The target is ribosome-binding factor A from Candidatus Falkowbacteria, or possibly one domain of it: MSLRTEQFSKLLKRELGEYFLKEIEFPNGCFATITRINVAPDLKYGEVWLSILPEKFVPVALKTISKRIHGFEKKFFKKSSSKFIPKLIFKLDTGESEAEEVERLIAQIQDESNSIK

The starting binder is a nanobody, numbered sequentially rather than by an antibody scheme: EVQLVESGGGTVQPGGSLRLSCEVSGTNSIIIMIGWDRQAPGKQRELVATIYGGTLPMYADSVKGRFAISRDKDKNTVYLEMNNLKPEDTAVYYCDVLLYSPRTGEGFDSWGQGTQVTVSS

Predicted complex (target, then binder):
């Protein structure tokens, strides 16, 4: 990872983390964090790794994120005065099973975050 | 090709100030991030400050509150105001840019030759 893609990954983690804290209301007792972001060297994709605990909150937390994620990209473009963001690919940073509902909710988040043509 | 023209380095006493500038030209690619890295003798190159897009800055912890980065999008120029300079800030400062080419669909970087900043008593 080059110095510039590391800087970009850190910036995205900061901005998305602030968005989660300020703009997304998770259920009481649910802790949803971004553990890392990895921007690809060609800038086409950025992997967003999520930790959601306790595990029982995974489906409701993913639903909550999917409802609000489009607002992040809109706010980020305004704040940065930029037309560019890599396509975000959301992943779980835990070893829970790939329940069909969880896979569907992750796909929904990625659909809501796909804002650049 | 991409051209980066740096200016503003020099020698100052501790507590002094300098203003670096970097003008980017010779490209139709999109500037994703532009800013400054530095490298002191015997040390690894490190982030100083960078702007994503036109307005969103990121700073190294060691310079927060002392340095301010800004960009003039009309001139494709980035500025670094360096205040309350310390001997630890002595380094070669490199303007660097992360670009995205719509033609190739790929990101790439470029950087200048660097400018020396020396803080000595």
């Amino acid at each position: 990872m080059s110095l510039r893609t590391e800087q970009f990954s850190k910036l995205l983690k900061r901005e998305l983390g602030e968005y989660f804290l300020k703009e997304i209301e998770f259920p009481n007792g649910c802790f949803a964090t971004i553990t890392r972001i990895n921007v690809a060297p060609d800038l086409k994709y950025g992997e967003v790794w999520l930790s959601i605990l306790p595990e029982k909150f995974v489906p409701v937390a993913l639903k909550t994120i999917s409802k609000r994620i489009h607002g992040f990209e809109k706010k980020f473009f305004k704040k940065s005065s930029s037309k560019f963001i890599p396509k975000l690919i959301f992943k779980l940073d835990t070893g829970e099973s790939e329940a069909e509902e969880v896979e569907r909710l992750i796909a929904q988040i990625q659909d809501e975050s796909n804002s650049i043509k | 090709e991409v051209q980066l023209v740096e200016s503003g380095g020099g020698t100052v006493q501790p507590g002094g100030s300098l203003r670096l500038s970097c003008e980017v030209s010779g490209t139709n690619s999109i500037i994703i991030m532009i800013g400054w890295d530095r490298q002191a003798p015997g040390k690894q190159r490190e982030l100083v400050a960078t702007i994503y897009g036109g307005t969103l800055p990121m700073y190294a912890d060691s310079v927060k509150g002392r340095f301010a980065i800004s960009r003039d999008k009309d001139k494709n120029t980035v500025y670094l105001e360096m205040n309350n300079l310390k001997p630890e800030d002595t380094a070669v400062y490199y303007c660097d840019v992360l670009l995205y080419s719509p033609r190739t669909g790929e990101g790439f970087d470029s950087w200048g030759q660097g400018t020396q900043v020396t803080v000595s008593s």

The target site combines helical residues (L3, R4, Q7, F8, K10, L11, R14, E15, F76, K79, S80) with loop residues (P41, D42, L43, S81, S82, F84). The binder's CDR2 lies across the hydrophobic side chains around target L11 and hydrogen-bonds to the backbone near S80. CDR1 meets target F8, while CDR3 and the framework surround target R4.

Nothing here is measured: all structures and effects on binding are a model's predictions. Each mutant is made from the baseline, the best design so far, and its changes are dropped unless it becomes the new baseline.

## Mutant 1

I'm thinking about G54->T/L56->W/P57->W for the binder. Is it worth it?

Probably not; binding is predicted to fall. Binder L56 nestles among target L11, E15, F76, K79 and S80, while the backbones of G54 and P57 hydrogen-bond to target S80 and R14. The mutant cannot be placed reliably, perhaps because adjacent tryptophans crowd this stretch.

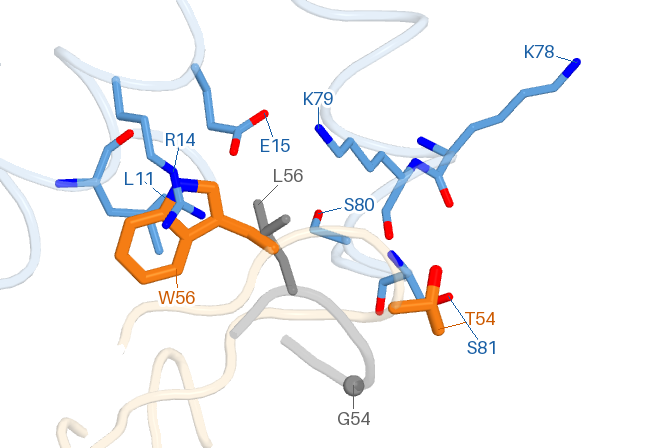
L56->W/G54->T overlaid on the baseline pose near target L11, E15 and S80, with old side chains gray, new ones orange and target residues blue. Here and below, any dashes link polar atoms that lie close in one sampled model; the text goes by what most predictions agree on, which may be fewer bonds.

## Mutant 2

Does M33->Q/G53->N/T55->Q improve complementarity with the target?

No, predicted binding worsens sharply. Binder M33 rests against target Q7 and F8, G53 skims S80 to S82, and T55 hydrogen-bonds to the backbone of K79 and S80. No dependable pose emerges. Glutamine may be too polar beside F8, or the larger side chains may disturb the CDR2 turn.

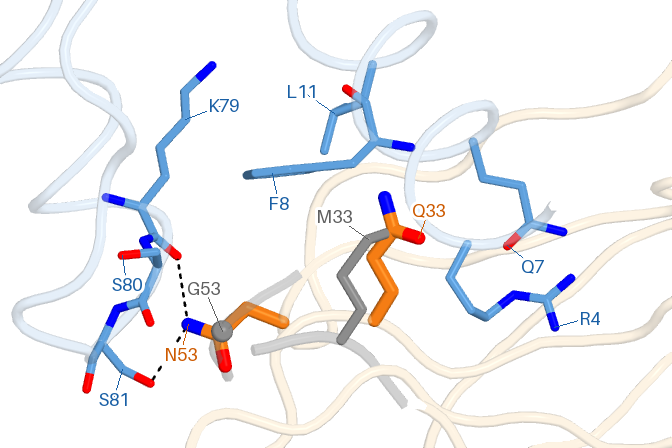
M33->Q/G53->N near target Q7, F8 and S80.

## Mutant 3

Can I order Y52->F/D96->S/G107->A without worrying about losing binding?

Yes, binding is expected to hold roughly steady, and the baseline stays. Binder F52 keeps tyrosine's packing around target F8, L11 and F76 but loses its hydrogen bond to the F84 backbone. S96 swaps a salt bridge to target R4 for a hydrogen bond, and A107 trades a backbone bond with target D42 for contact with L43. Gains and losses may cancel.

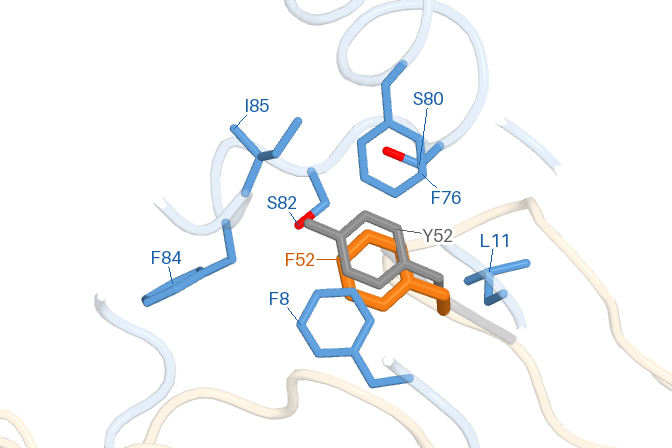
Y52->F among target F8, L11, F76 and F84.

## Mutant 4

Is Y52->F/G54->V/E106->A worth making?

Probably, yes. A large gain in binding is predicted, and this becomes the baseline. Binder F52 now leans on target F84 instead of hydrogen-bonding to it. V54 keeps the backbone bond to target S80 and adds contact with S81, which T55 now hydrogen-bonds too. Position 106 only brushes target D42 either way, though removing an acid there may ease repulsion. No single change can be credited.

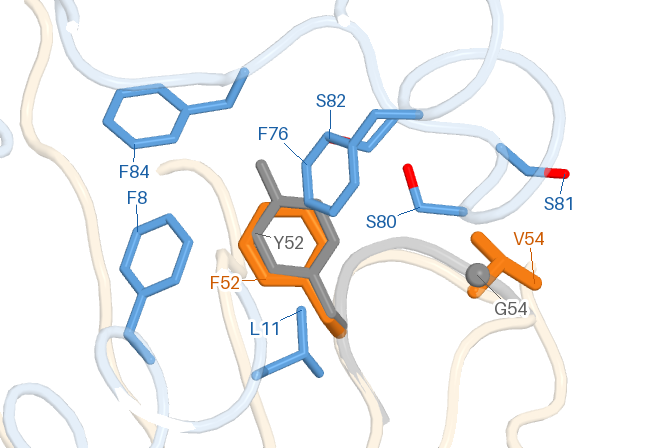
Y52->F/G54->V beside target F8, L11, S81 and F84.

## Mutant 5

Does P57->D/L98->E/D109->S make a better fit?

No, modelled binding is much worse, and the pose becomes uncertain. In the baseline, binder P57 accepts a backbone hydrogen bond from target R14, L98 lies against R4 and L43, and D109 hydrogen-bonds to S2. Acids near arginines look attractive, but losing proline's rigidity and leucine's nonpolar surface may cost more.

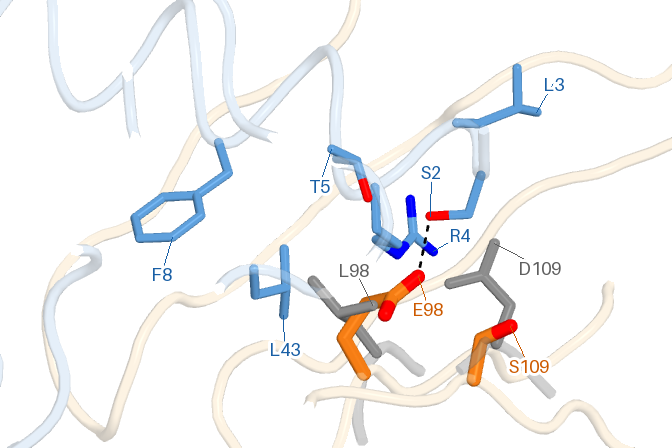
L98->E/D109->S near target S2, R4 and L43.

## Mutant 6

Can I order F52->R/V97->L/L99->I without risking binding?

No, a steep drop is predicted, with no trustworthy pose. Binder V97 and L99 only graze target R4 and L43, whereas F52 sits amid F8, L11, F76 and F84. Burying a charge in that hydrophobic patch is the likeliest problem.

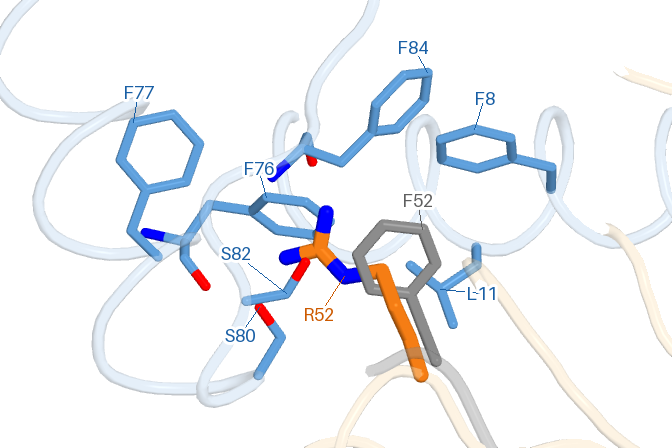
F52->R overlaid on the baseline pose among target F8, L11 and F76.

## Mutant 7

Would L56->F/L98->R be worth a try?

Probably not; binding is predicted to fall a long way, and the binder finds no clear placement. Like tryptophan earlier, phenylalanine may be too bulky for L56's niche between target L11, F76 and K79. Arginine at 98 also replaces a leucine touching target R4 and L43 with a charge that could repel R4.

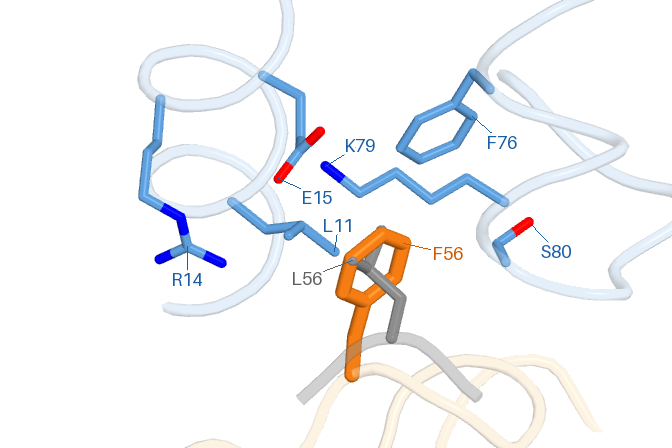
L56->F near target L11, F76 and K79.

## Mutant 8

Does G53->L/D96->R/G105->N suit the target surface better?

No, computed binding worsens greatly, leaving the pose unresolved. Binder D96 lies against target R4, so arginine there would bring like charges together. G53 and G105 make only glancing contacts, near target S80 and K44 respectively, but glycine may allow loop shapes that other residues resist.

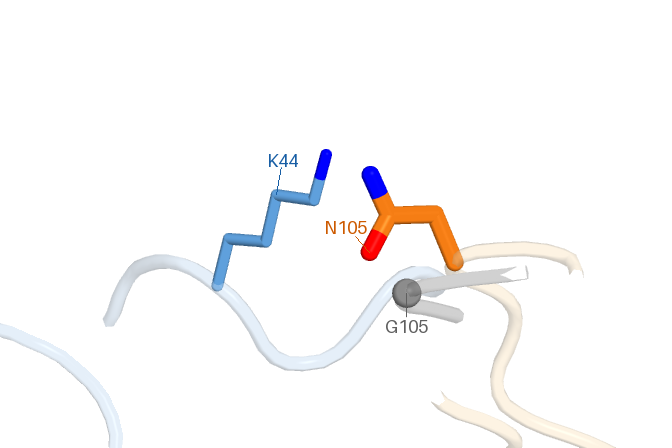
G105->N overlaid on the baseline pose beside target K44.

## Mutant 9

Can I order Y100->L/G107->A and keep binding?

Yes, binding is predicted to improve, and both changes join the baseline. Binder L100 touches target F84 as tyrosine did, so that contact needs no aromatic ring. A107 settles against target D42 and L43, where glycine hardly reached. The added methyl plausibly fills a small gap, though leucine may contribute too.

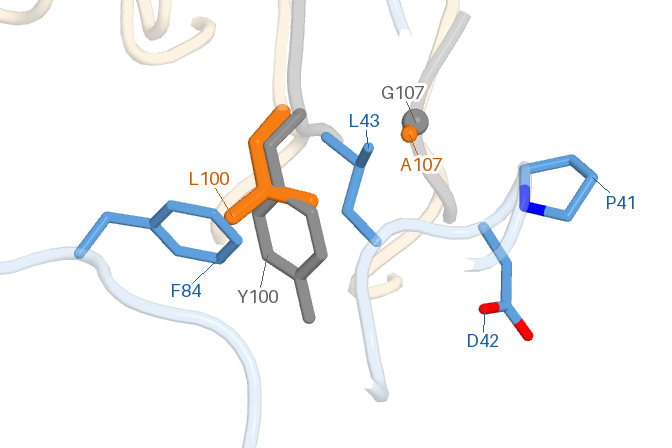
G107->A/Y100->L with target D42, L43 and F84.

## Mutant 10

I'm considering V54->T/D96->S/S101->N. Is it worth it?

Not for binding; little change is expected, so the baseline stands. Binder T54 retains the backbone bond to target S80 but loses valine's contact with S81. S96 touches target R4 without the salt bridge, and D109 gains a hydrogen bond to target S2. Position 101 makes no lasting contact either way.

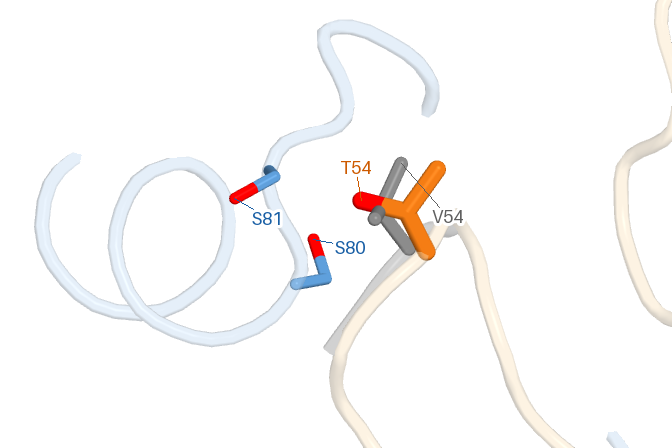
V54->T beside target S80 and S81.

## Mutant 11

Does V54->G/A107->G improve complementarity?

No, predicted binding worsens. Both binder glycines form backbone hydrogen bonds, to target S80 and D42 respectively, but the side-chain packing against S81, D42 and L43 disappears. Binder F52 also loses touch with target F84. Together, these small side chains seem to earn their place.

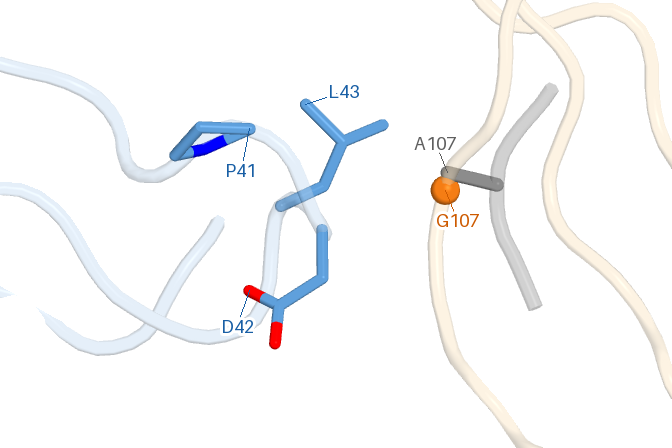
A107->G beside target P41, D42 and L43.

## Mutant 12

Is I32->L/F52->K/T55->S safe to order as far as binding goes?

No, binding is expected to drop heavily, and no reliable pose is found. The changes at binder I32, against target F84, and T55, bonded around K79 to S81, are conservative. Lysine at 52 is the main suspect since, like arginine, it brings a charge into the patch formed by target F8, L11 and F76.

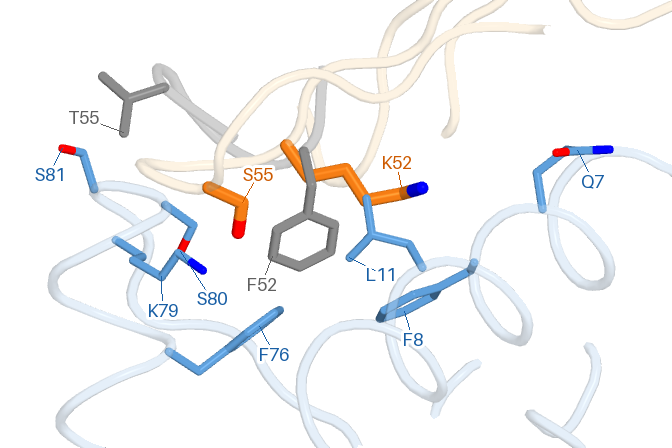
F52->K/T55->S overlaid on the baseline pose near target F8, L11 and S80.

## Mutant 13

What about I30->E/D96->S/A106->K? Is that worth it?

Probably, yes. A gain in binding is predicted, making this the baseline. Binder E30 just reaches target S82 and F84, where isoleucine had no stable contact, and position 106 still has none. S96 stays against target R4 but gives up the salt bridge. These contacts do not explain the gain.

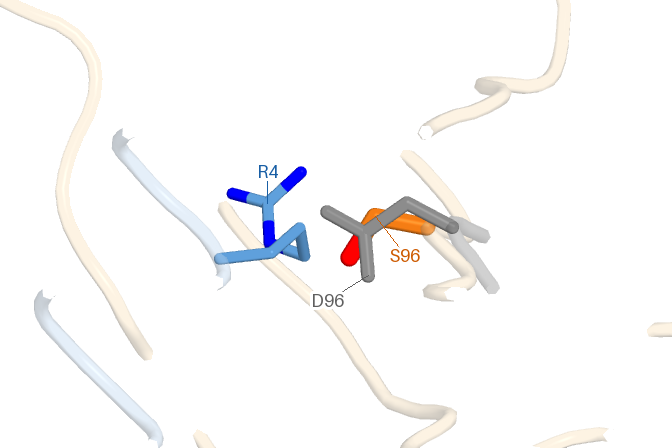
D96->S beside target R4.

## Mutant 14

Does G53->H/M58->T/L100->I tighten the interface?

No, modelled binding is far poorer, with no convincing placement. Binder M58 stretches along target Q7, K10 and L11, a span threonine is probably too short to cover. Histidine adds bulk at G53, close to target S80, and isoleucine reshapes the side chain facing target F84. Any could contribute.

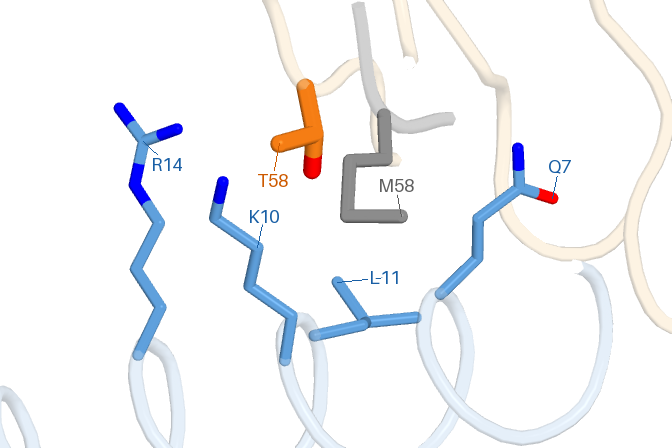
M58->T near target Q7, K10 and L11.

## Mutant 15

Can I order I32->L/V54->E/S96->D without losing binding?

No, a drop is predicted. Binder L32 still meets target F84, E54 still meets S81, and D96 restores the salt bridge to R4. However, binder T55 loses its hydrogen bond to target S81, and A107 its contact with D42. Those losses, or the new charge at 54, may outweigh any benefit from the bridge.

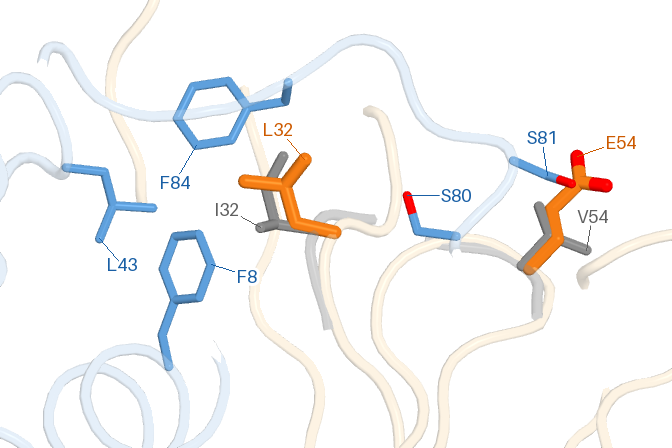
V54->E/I32->L near target S80, S81 and F84.

## Mutant 16

Is there anything to gain from G53->D/G105->P/D109->G?

Probably not; binding is predicted to fall sharply, and the pose is in doubt. Binder G53 and G105 only skirt target S80 and D42, while D109 lies against R4. Every mutant replacing G53 has fared much worse, suggesting that the turn needs glycine, although other changes always came along.

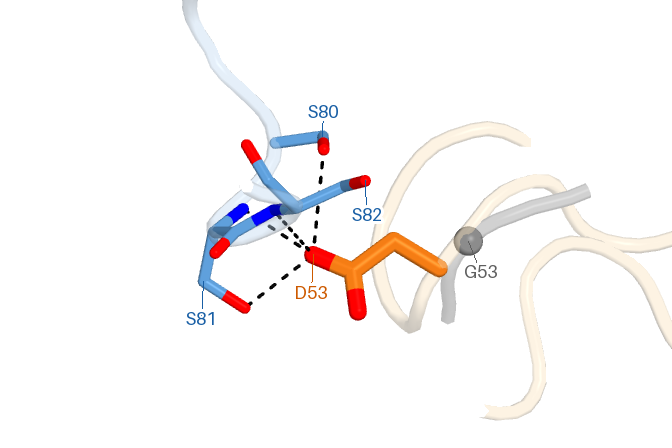
G53->D near target S80, S81 and S82.

## Mutant 17

Does T55->Y/G105->R/A107->P complement the target better?

No, predicted binding is much weaker. Binder Y55 rests on target S81 but loses threonine's hydrogen bonds to K79, S80 and S81. P107 preserves alanine's contacts with target D42 and L43, and R105 finds no regular partner. The lost bonds are the most plausible cause.

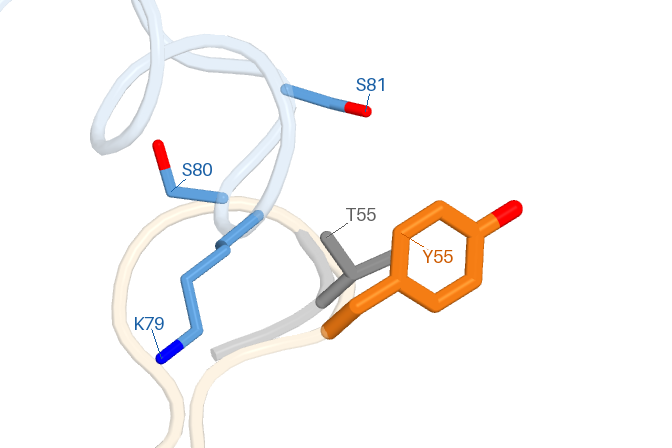
T55->Y beside target K79, S80 and S81.

## Mutant 18

Can I order F52->Y/V54->G/S96->D without worrying about binding?

No, a large loss is expected. Binder Y52 regains its hydrogen bond to the target F84 backbone, and D96 its salt bridge to R4. But packing against target F84 and S81 goes at positions 52 and 54, and binder T55 loses its backbone-to-backbone bond with S80 and its bond to S81. How CDR2 sits seems to matter more than the recovered polar pairs.

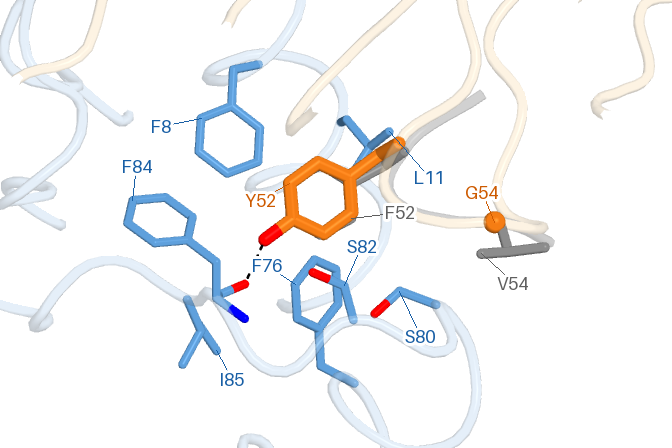
F52->Y/V54->G near target F8, L11, S80 and F84.

## The best design

Mutant 13 is the best overall, with a confidently modelled interface and far better predicted binding than the start. It carries I30->E/Y52->F/G54->V/D96->S/Y100->L/E106->K/G107->A.

Its sequence is: EVQLVESGGGTVQPGGSLRLSCEVSGTNSEIIMIGWDRQAPGKQRELVATIFGVTLPMYADSVKGRFAISRDKDKNTVYLEMNNLKPEDTAVYYCSVLLLSPRTGKAFDSWGQGTQVTVSS

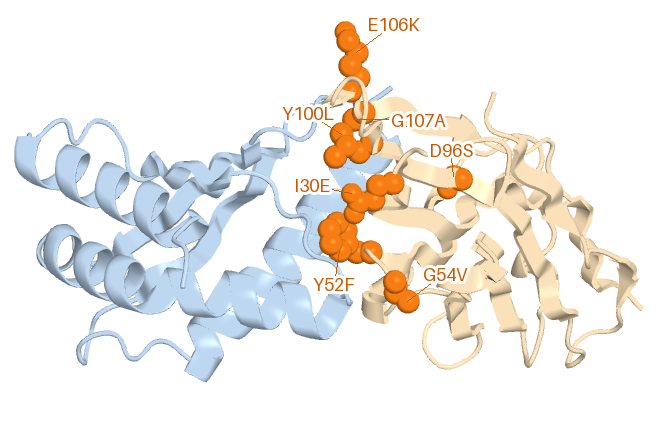
The final complex, with the target pale blue, the binder pale orange and side chains that differ from the start as orange spheres.

## What the target wants

The predictions favor an interface carried by the binder's CDR2, though every position is judged from combined changes. That means phenylalanine at 52 against target F8, L11, F76 and F84, glycine at 53, and a compact, uncharged side chain such as valine at 54 beside target S81. Threonine at 55 supplies the hydrogen bonds around target S80, while L56, P57 and M58 cover the helix from target Q7 to E15.

Elsewhere, they favor nonpolar binder residues: I32 and L100 on target F84, M33 on F8, and L98 and a small A107 on L43. Binder D37 and D109 keep acids beside target R4, and serine serves at 96 without a salt bridge.

The changes to avoid, on these predictions, are positive charges at binder 52 or 96, either charge at 98, large aromatics at 55 or 56, and any side chain at 53.